Engineer: The target is an acetyltransferase from Pseudomonadota: MTEPTQPNTRQAQGGEFAVKSFQELTTGELMAIYRLRQQVFIIEQNCPYPDIDESDLSARHVFNSDHSKIVAYARIVTDEFGDFHIGRVVVAATQRHQGLGQSLMKTAIGLCQDRDSQRPIIISAQSYLSSFYQALGFEATGDYYLEDNIPHMRMILAPE

The starting nanobody is: EVQLQASGGGLVQAGGSLRLSCAASGSSRKIDIWAWYRQSPGKERELVAKSYLRSSKIADSVKGRFTISNDAAKNTVDLQMNSLKPEDTAVYYCNAVSYSQSPRDVKPYNVWGQGTQVTVSS

Folding the sequences together gives this model.
Amino acid sequence: MTEPTQPNTRQAQGGEFAVKSFQELTTGELMAIYRLRQQVFIIEQNCPYPDIDESDLSARHVFNSDHSKIVAYARIVTDEFGDFHIGRVVVAATQRHQGLGQSLMKTAIGLCQDRDSQRPIIISAQSYLSSFYQALGFEATGDYYLEDNIPHMRMILAPE
Amino acid sequence: EVQLQASGGGLVQAGGSLRLSCAASGSSRKIDIWAWYRQSPGKERELVAKSYLRSSKIADSVKGRFTISNDAAKNTVDLQMNSLKPEDTAVYYCNAVSYSQSPRDVKPYNVWGQGTQVTVSS
């Protein structure tokens, strides 16, 4: 009897991050993810908004493999035309500036490209993070806007 | 509401060239991705080319013969078709995609042109 095939492509760093559908999350994992998102997006950023939305139900959830504490998270939503949206990108304050955000995004990008390498990846980036995303290959579309008075820009990673 | 108007189709001899053009009107909404698709009778619509901000993708079946370009100031996309073959006979559709300006909404705005006939005689 063979081991189940893991979602393993081009060095997805499966040992550093887990990826799960909503249905594959345990209740403990879901709680930890929502706690992290609430702490950063609402409490730390002082921005009351409904962070939990229906996109979570269809998303792939990417988070650090150490289940004792979830400190890095992103979600991948595939839209109705098969294009990928990476959002809710967060690293706990105590873990920042150590490359974890870059590793998280490289993993999420790899998961998108492994699913369909011919589809673009779209993000809505807070504008102050534009250099971080540009270093990962994202390009600003020129679409700038405010969300809850926070400047954002649309960025796209075109397929290779 | 955005409307797409395609033009430039027609009848052409094998080995000839055509240039299709598509213009968006009716909205100031930015177009993030342009594409050309084609559909032959009895077949499904297939991608011919996509144009991103600084890059493009061309279907293998037409690589080296077709090129796609866009003009953001005119809000247009063109498909230059060279070395045409009878197999290229199809209705060609332009397509425009614009993504939501909200980080909470991932639904794309997607619009199709009416289509323009290209017929390549042998």
């Amino acid at each position: 009897m063979t081991e189940p095939t893991q979602p393993n492509t081009r060095q997805a760093q499966g040992g550093e991050f887990a990826v799960k559908s909503f249905q594959e999350l345990t209740t403990g994992e879901l709680m930890a993810i929502y706690r992290l998102r609430q702490q950063v997006f609402i409490i730390e950023q002082n921005c009351p908004y409904p962070d939990i939305d229906e996109s979570d139900l269809s998303a792939r959830h990417v988070f650090n493999s150490d289940h004792s504490k979830i400190v890095a998270y992103a979600r991948i939503v595939t839209d109705e035309f098969g294009d990928f949206h990476i959002g809710r990108v967060v690293v706990a304050a105590t873990q920042r500036h150590q490359g974890l955000g870059q590793s998280l995004m490289k993993t999420a990008i790899g998961l998108c490209q492994d699913r369909d390498s011919q589809r673009p990846i779209i993000i809505s980036a807070q504008s102050y993070l534009s250099s971080f995303y540009q270093a990962l290959g994202f390009e600003a579309t020129g679409d700038y806007y405010l969300e809850d008075n926070i400047p954002h820009m649309r960025m796209i990673l075109a397929p290779e | 509401e955005v409307q797409l108007q395609a033009s430039g189709g027609g009848l052409v001899q094998a080995g000839g060239s055509l240039r299709l053009s598509c213009a968006a009107s009716g909205s100031s909404r930015k177009i993030d991705i342009w594409a050309w698709y084609r559909q032959s009778p009895g077949k499904e619509r297939e991608l011919v080319a996509k144009s991103y901000l600084r890059s493009s993708k061309i279907a293998d079946s037409v690589k080296g013969r077709f090129t796609i370009s866009n003009d953001a100031a005119k809000n247009t996309v063109d498909l230059q078709m060279n070395s045409l073959k009878p197999e290229d006979t199809a209705v060609y559709y332009c397509n425009a995609v614009s993504y939501s300006q909200s980080p909470r909404d991932v639904k794309p705005y997607n619009v199709w042109g009416q289509g323009t006939q290209v017929t390549v005689s042998s």

Analyst: Every structure and binding outcome here is computed by a prediction model, not measured.

Engineer: Numbering each chain sequentially, does the nanobody edit Y52→F in CDR2 weaken binding?

Analyst: Yes, it is predicted to be far weaker. Y52 rests against the target's P120, A158 and P159, while F52 yields no reliable pose. The missing hydroxyl may matter, though the contacts don't show why. The starting sequence remains the working design.

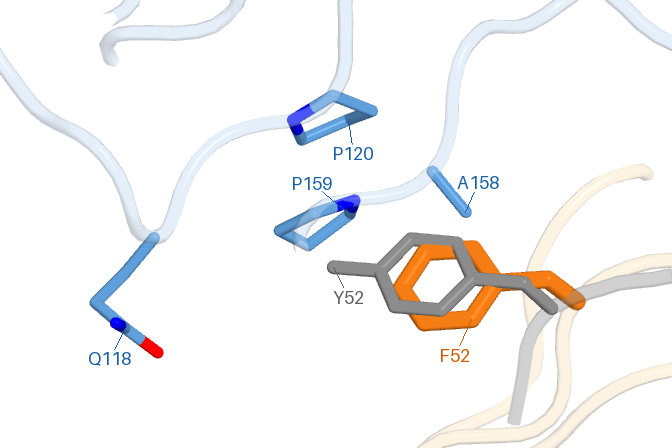
Y52→F near target P120, A158 and P159, with the old side chain gray, the new one orange and target residues blue. These views use one predicted model apiece and draw its polar contacts as dashes; the text goes by what most predictions agree on, which may be fewer bonds.

Engineer: Does binding get worse or better with P103→S in CDR3?

Analyst: Far better, by prediction. Proline only packs against the target's E147 and H152. Serine hydrogen-bonds to E147 and adds backbone hydrogen bonds with target R88 and E147. Its hydroxyl and free backbone NH, both absent in proline, probably suit this charged patch. S103 enters the working design.

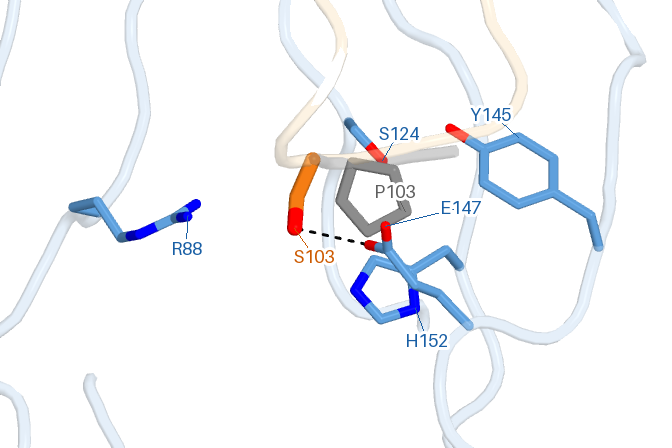
P103→S near target R88, E147 and H152.

Engineer: Does R104→K, next door, outperform the working design?

Analyst: No, it is expected to underperform. Both residues lie against target Y49, but arginine forms salt bridges with E147 and D148, and lysine keeps only D148. Arginine's broad guanidinium group seems better able to span the acids, so R104 stays.

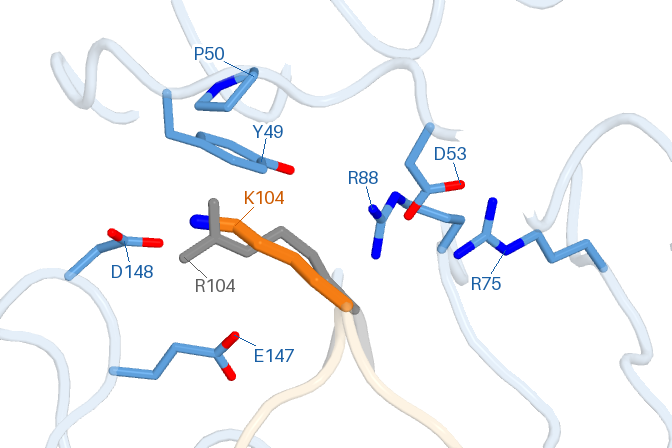
R104→K near target Y49, E147 and D148.

Engineer: With D32→S in CDR1, is binding tightened or loosened?

Analyst: Tightened, in the model. Aspartate hydrogen-bonds to target T141 but sits near the like charge of D143. Serine only grazes T141 and I156, while the binder's K30 gains a backbone hydrogen bond with D143. Relief of repulsion plausibly outweighs the lost bonds, which include one from binder Y99 to target D83. S32 is carried forward.

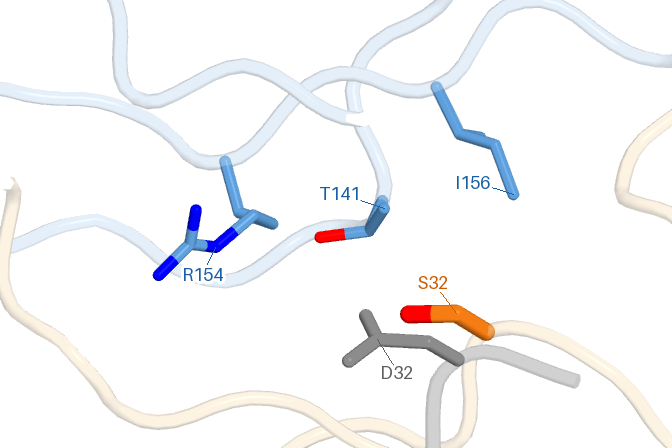
D32→S near target T141 and I156.

Engineer: Do R29→Y in CDR1 and D105→I in CDR3 together make a weaker binder?

Analyst: Not weaker, just about equivalent in the prediction. Either residue at 29 only brushes target D143. D105 skims target R154, and isoleucine finds no lasting partner. Both positions appear peripheral, and neither edit is kept.

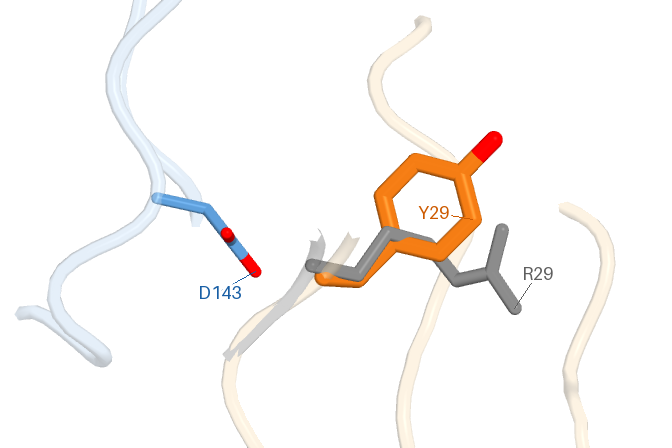
R29→Y near target D143.

Engineer: Is binding worse or better with S102→A in CDR3?

Analyst: Far worse, according to the model. Serine hydrogen-bonds to target E147 and makes a backbone hydrogen bond with R154. Alanine loses both, and the binder's I33, L53 and Q101 shed packing contacts too. The hydroxyl probably anchors the loop, so S102 stays.

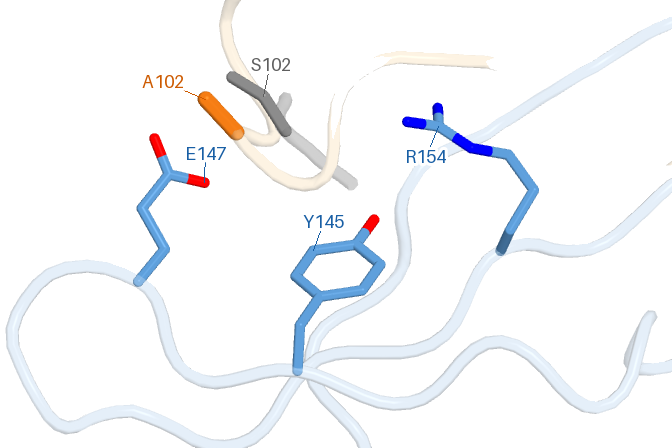
S102→A near target Y145, E147 and R154.

Engineer: Does the variant with L53→A in CDR2 and V97→I in CDR3 outperform the working design?

Analyst: Yes, it is predicted to. Leucine touches target E139, T141 and I156, and alanine only E139, but the binder's R54 gains a backbone hydrogen bond with E139 and S32 settles against T141. Neither residue at 97 holds a steady contact. A smaller residue at 53 may let the loops seat differently, but neither edit can be credited alone. Both join the working design.

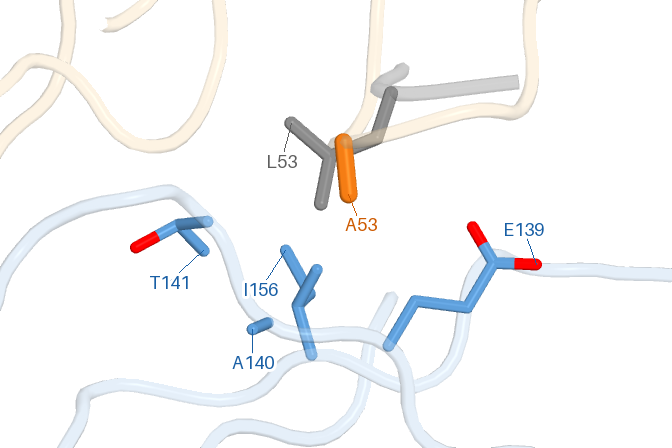
L53→A near target E139, T141 and I156.

Engineer: Does N110→L in CDR3 tighten or loosen binding?

Analyst: Seemingly neither, as modelled. Both side chains lean on target F81, which also picks up the binder's I97 in this variant. A greasier partner for that ring brings no evident benefit, so N110 stays.

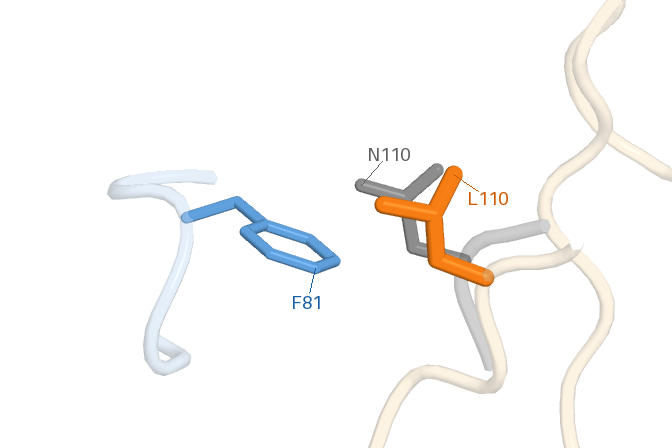
N110→L near target F81.

Engineer: Does I33→M in CDR1, combined with S102→A, weaken binding?

Analyst: Yes, the prediction is weaker. Methionine keeps isoleucine's contact with target I156 and also reaches P120. Alanine again gives up the bonds to target E147 and R154, and binder S103 loses its backbone bond with R88. The earlier result makes alanine the likely cause, but methionine's own effect is unresolved. Neither is kept.

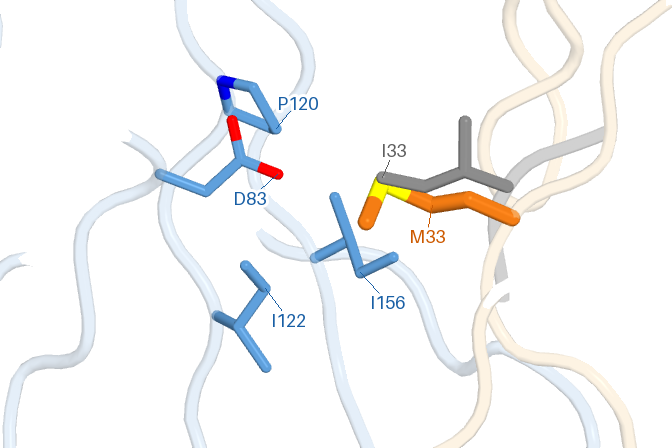
I33→M near target P120 and I156.

Engineer: Is binding worse or better with V106→T in CDR3?

Analyst: Most likely neither, the model suggests. Valine sits against target V77 and H85, while the similarly shaped threonine keeps only H85. The site seems to tolerate some polarity, and V106 stays.

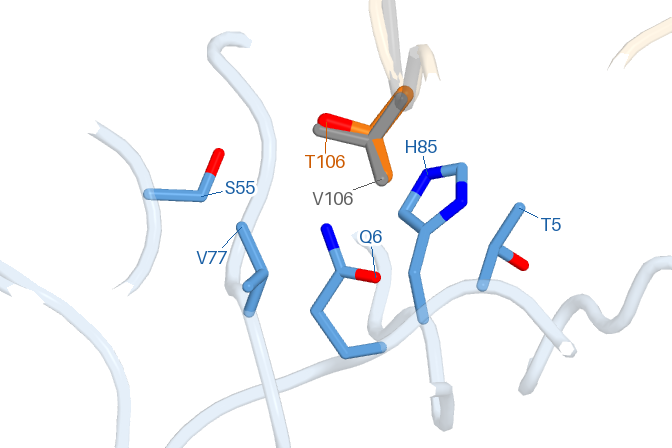
V106→T near target V77 and H85.

Engineer: Does K30→P in CDR1 with S103→P outperform the working design?

Analyst: No, it is computed to underperform. P30 still lies against target G142 and D143 but loses the backbone bond with D143. P103 trades the bonds with target R88 and E147 for simple packing on E147. Binder Q101 also lets go of D143, though R29 gains a salt bridge there. The reversal at 103 probably contributes, but the cost of P30 is unknown. Both edits are dropped.

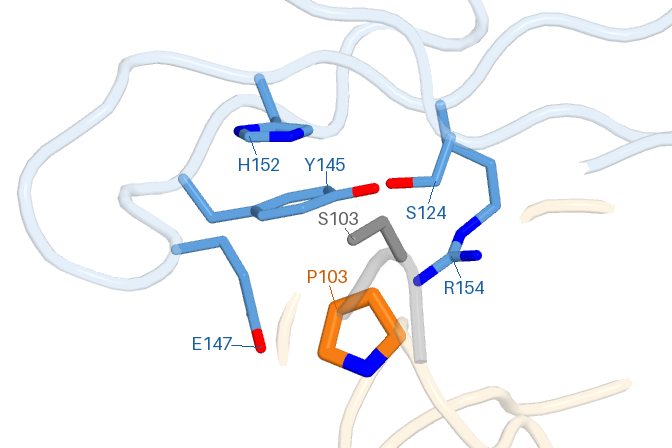
S103→P near target Y145, E147 and H152.

Engineer: With R54→L in CDR2, is binding tightened or loosened?

Analyst: Neither, by the look of the prediction. Leucine preserves arginine's packing and backbone hydrogen bond with target E139, so the positive charge appears dispensable here. R54 stays.

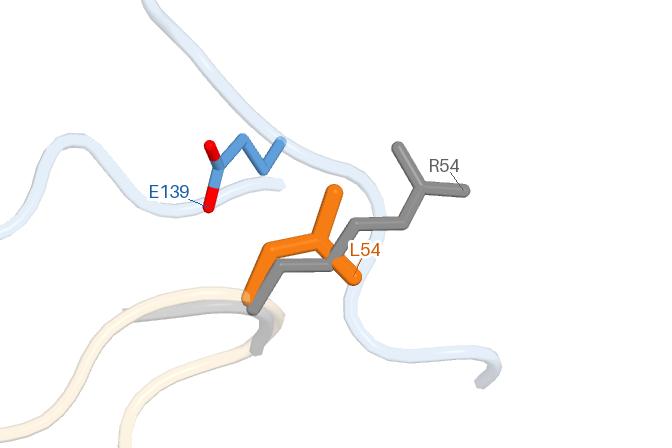
R54→L near target E139.

Engineer: Do Y52→D in CDR2 and Y99→S in CDR3 make a weaker binder?

Analyst: Yes, far weaker in the prediction, with no trustworthy pose. Y52 covers target P120, A158 and P159, and Y99 lies against H85, I122 and R154. Small polar residues presumably cannot replace those broad rings. Since editing 52 alone can already upset the pose, the share due to 99 is unclear. Both tyrosines stay.

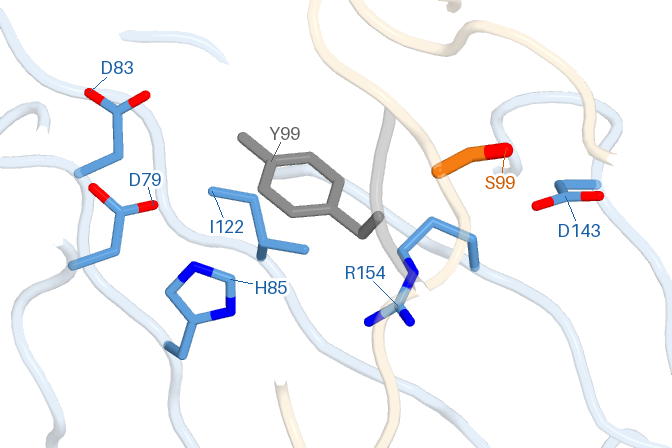
Y99→S near target H85, I122 and R154, with the variant laid onto the earlier design's pose.

Engineer: Does binding get worse or better with R29→W?

Analyst: It is expected to stay about the same. Tryptophan, like arginine and tyrosine, makes only glancing contact with target D143, so the large ring apparently finds nothing to fill. R29 stays.

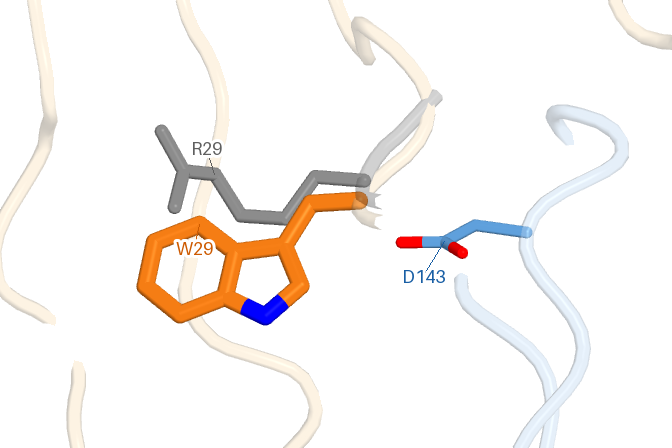
R29→W near target D143.

Engineer: Does Q101→F in CDR3 outperform the working design?

Analyst: No, it underperforms in the model. Phenylalanine keeps glutamine's packing against target D143 and Y145 but cannot hydrogen-bond to D143. Binder S103 also loses its backbone bond with target R88, and binder K50 comes near the like-charged target R119. Packing alone seems insufficient, so Q101 stays.

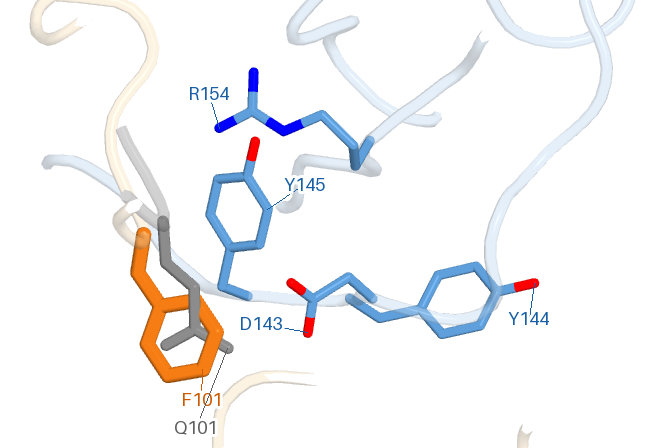
Q101→F near target D143 and Y145.

Engineer: And with Q101→D, is binding tightened or loosened?

Analyst: Loosened, as predicted by the model. Aspartate still touches target Y145 but replaces the hydrogen bond to D143 with a like charge. Binder S102 loses its backbone bond with target R154, and K50 again nears R119. Both edits at 101 suggest that D143 needs a hydrogen-bond donor, so glutamine remains.

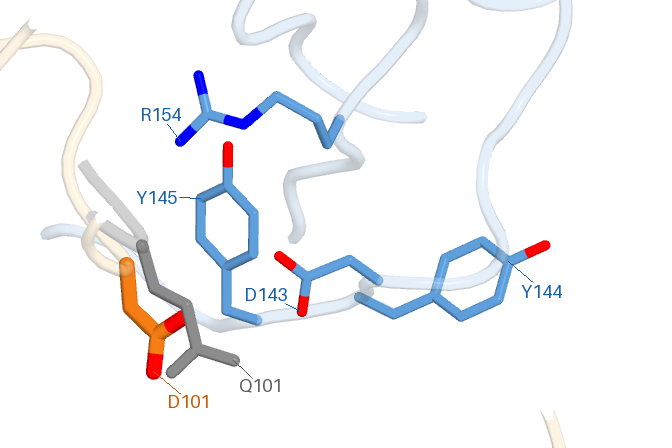
Q101→D near target D143 and Y145.

Engineer: Which design is best overall?

Analyst: The one carrying D32→S, L53→A, V97→I and P103→S, which has a confidently modelled interface and is predicted to bind far better than the start: EVQLQASGGGLVQAGGSLRLSCAASGSSRKISIWAWYRQSPGKERELVAKSYARSSKIADSVKGRFTISNDAAKNTVDLQMNSLKPEDTAVYYCNAISYSQSSRDVKPYNVWGQGTQVTVSS

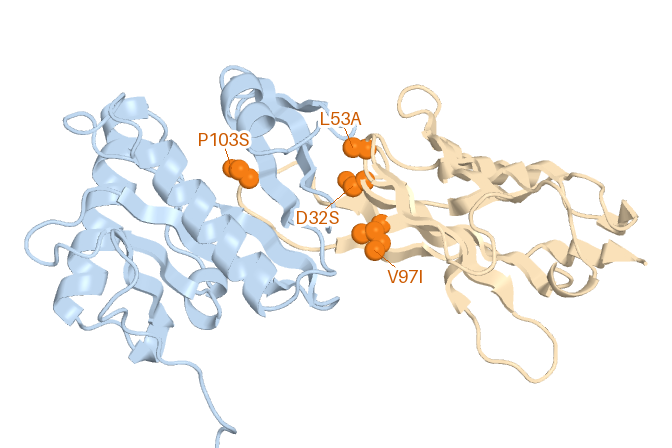
The final complex, with the target pale blue, the binder pale orange and side chains that differ from the start as orange spheres.

Engineer: What does this target want from a binder?

Analyst: The predictions favor hydrogen-bond donors in CDR3 facing the target's acids: binder Q101 for D143, S102 and S103 for E147, and R104 bridging E147 and D148. They favor tyrosine at 52 against target P120, A158 and P159, and probably a broad ring at 99 against H85, I122 and R154, though that position is never edited alone. Small, neutral serine suits 32, while A53 and I97 are supported only as a pair. Binder positions 29, 54, 105, 106 and 110 tolerate the edits tried without gaining from them.

The predictions argue against acidic side chains at 32 or 101 near target D143, proline at 103, lysine at 104, phenylalanine at 101, and removing the hydroxyl at 52 or 102.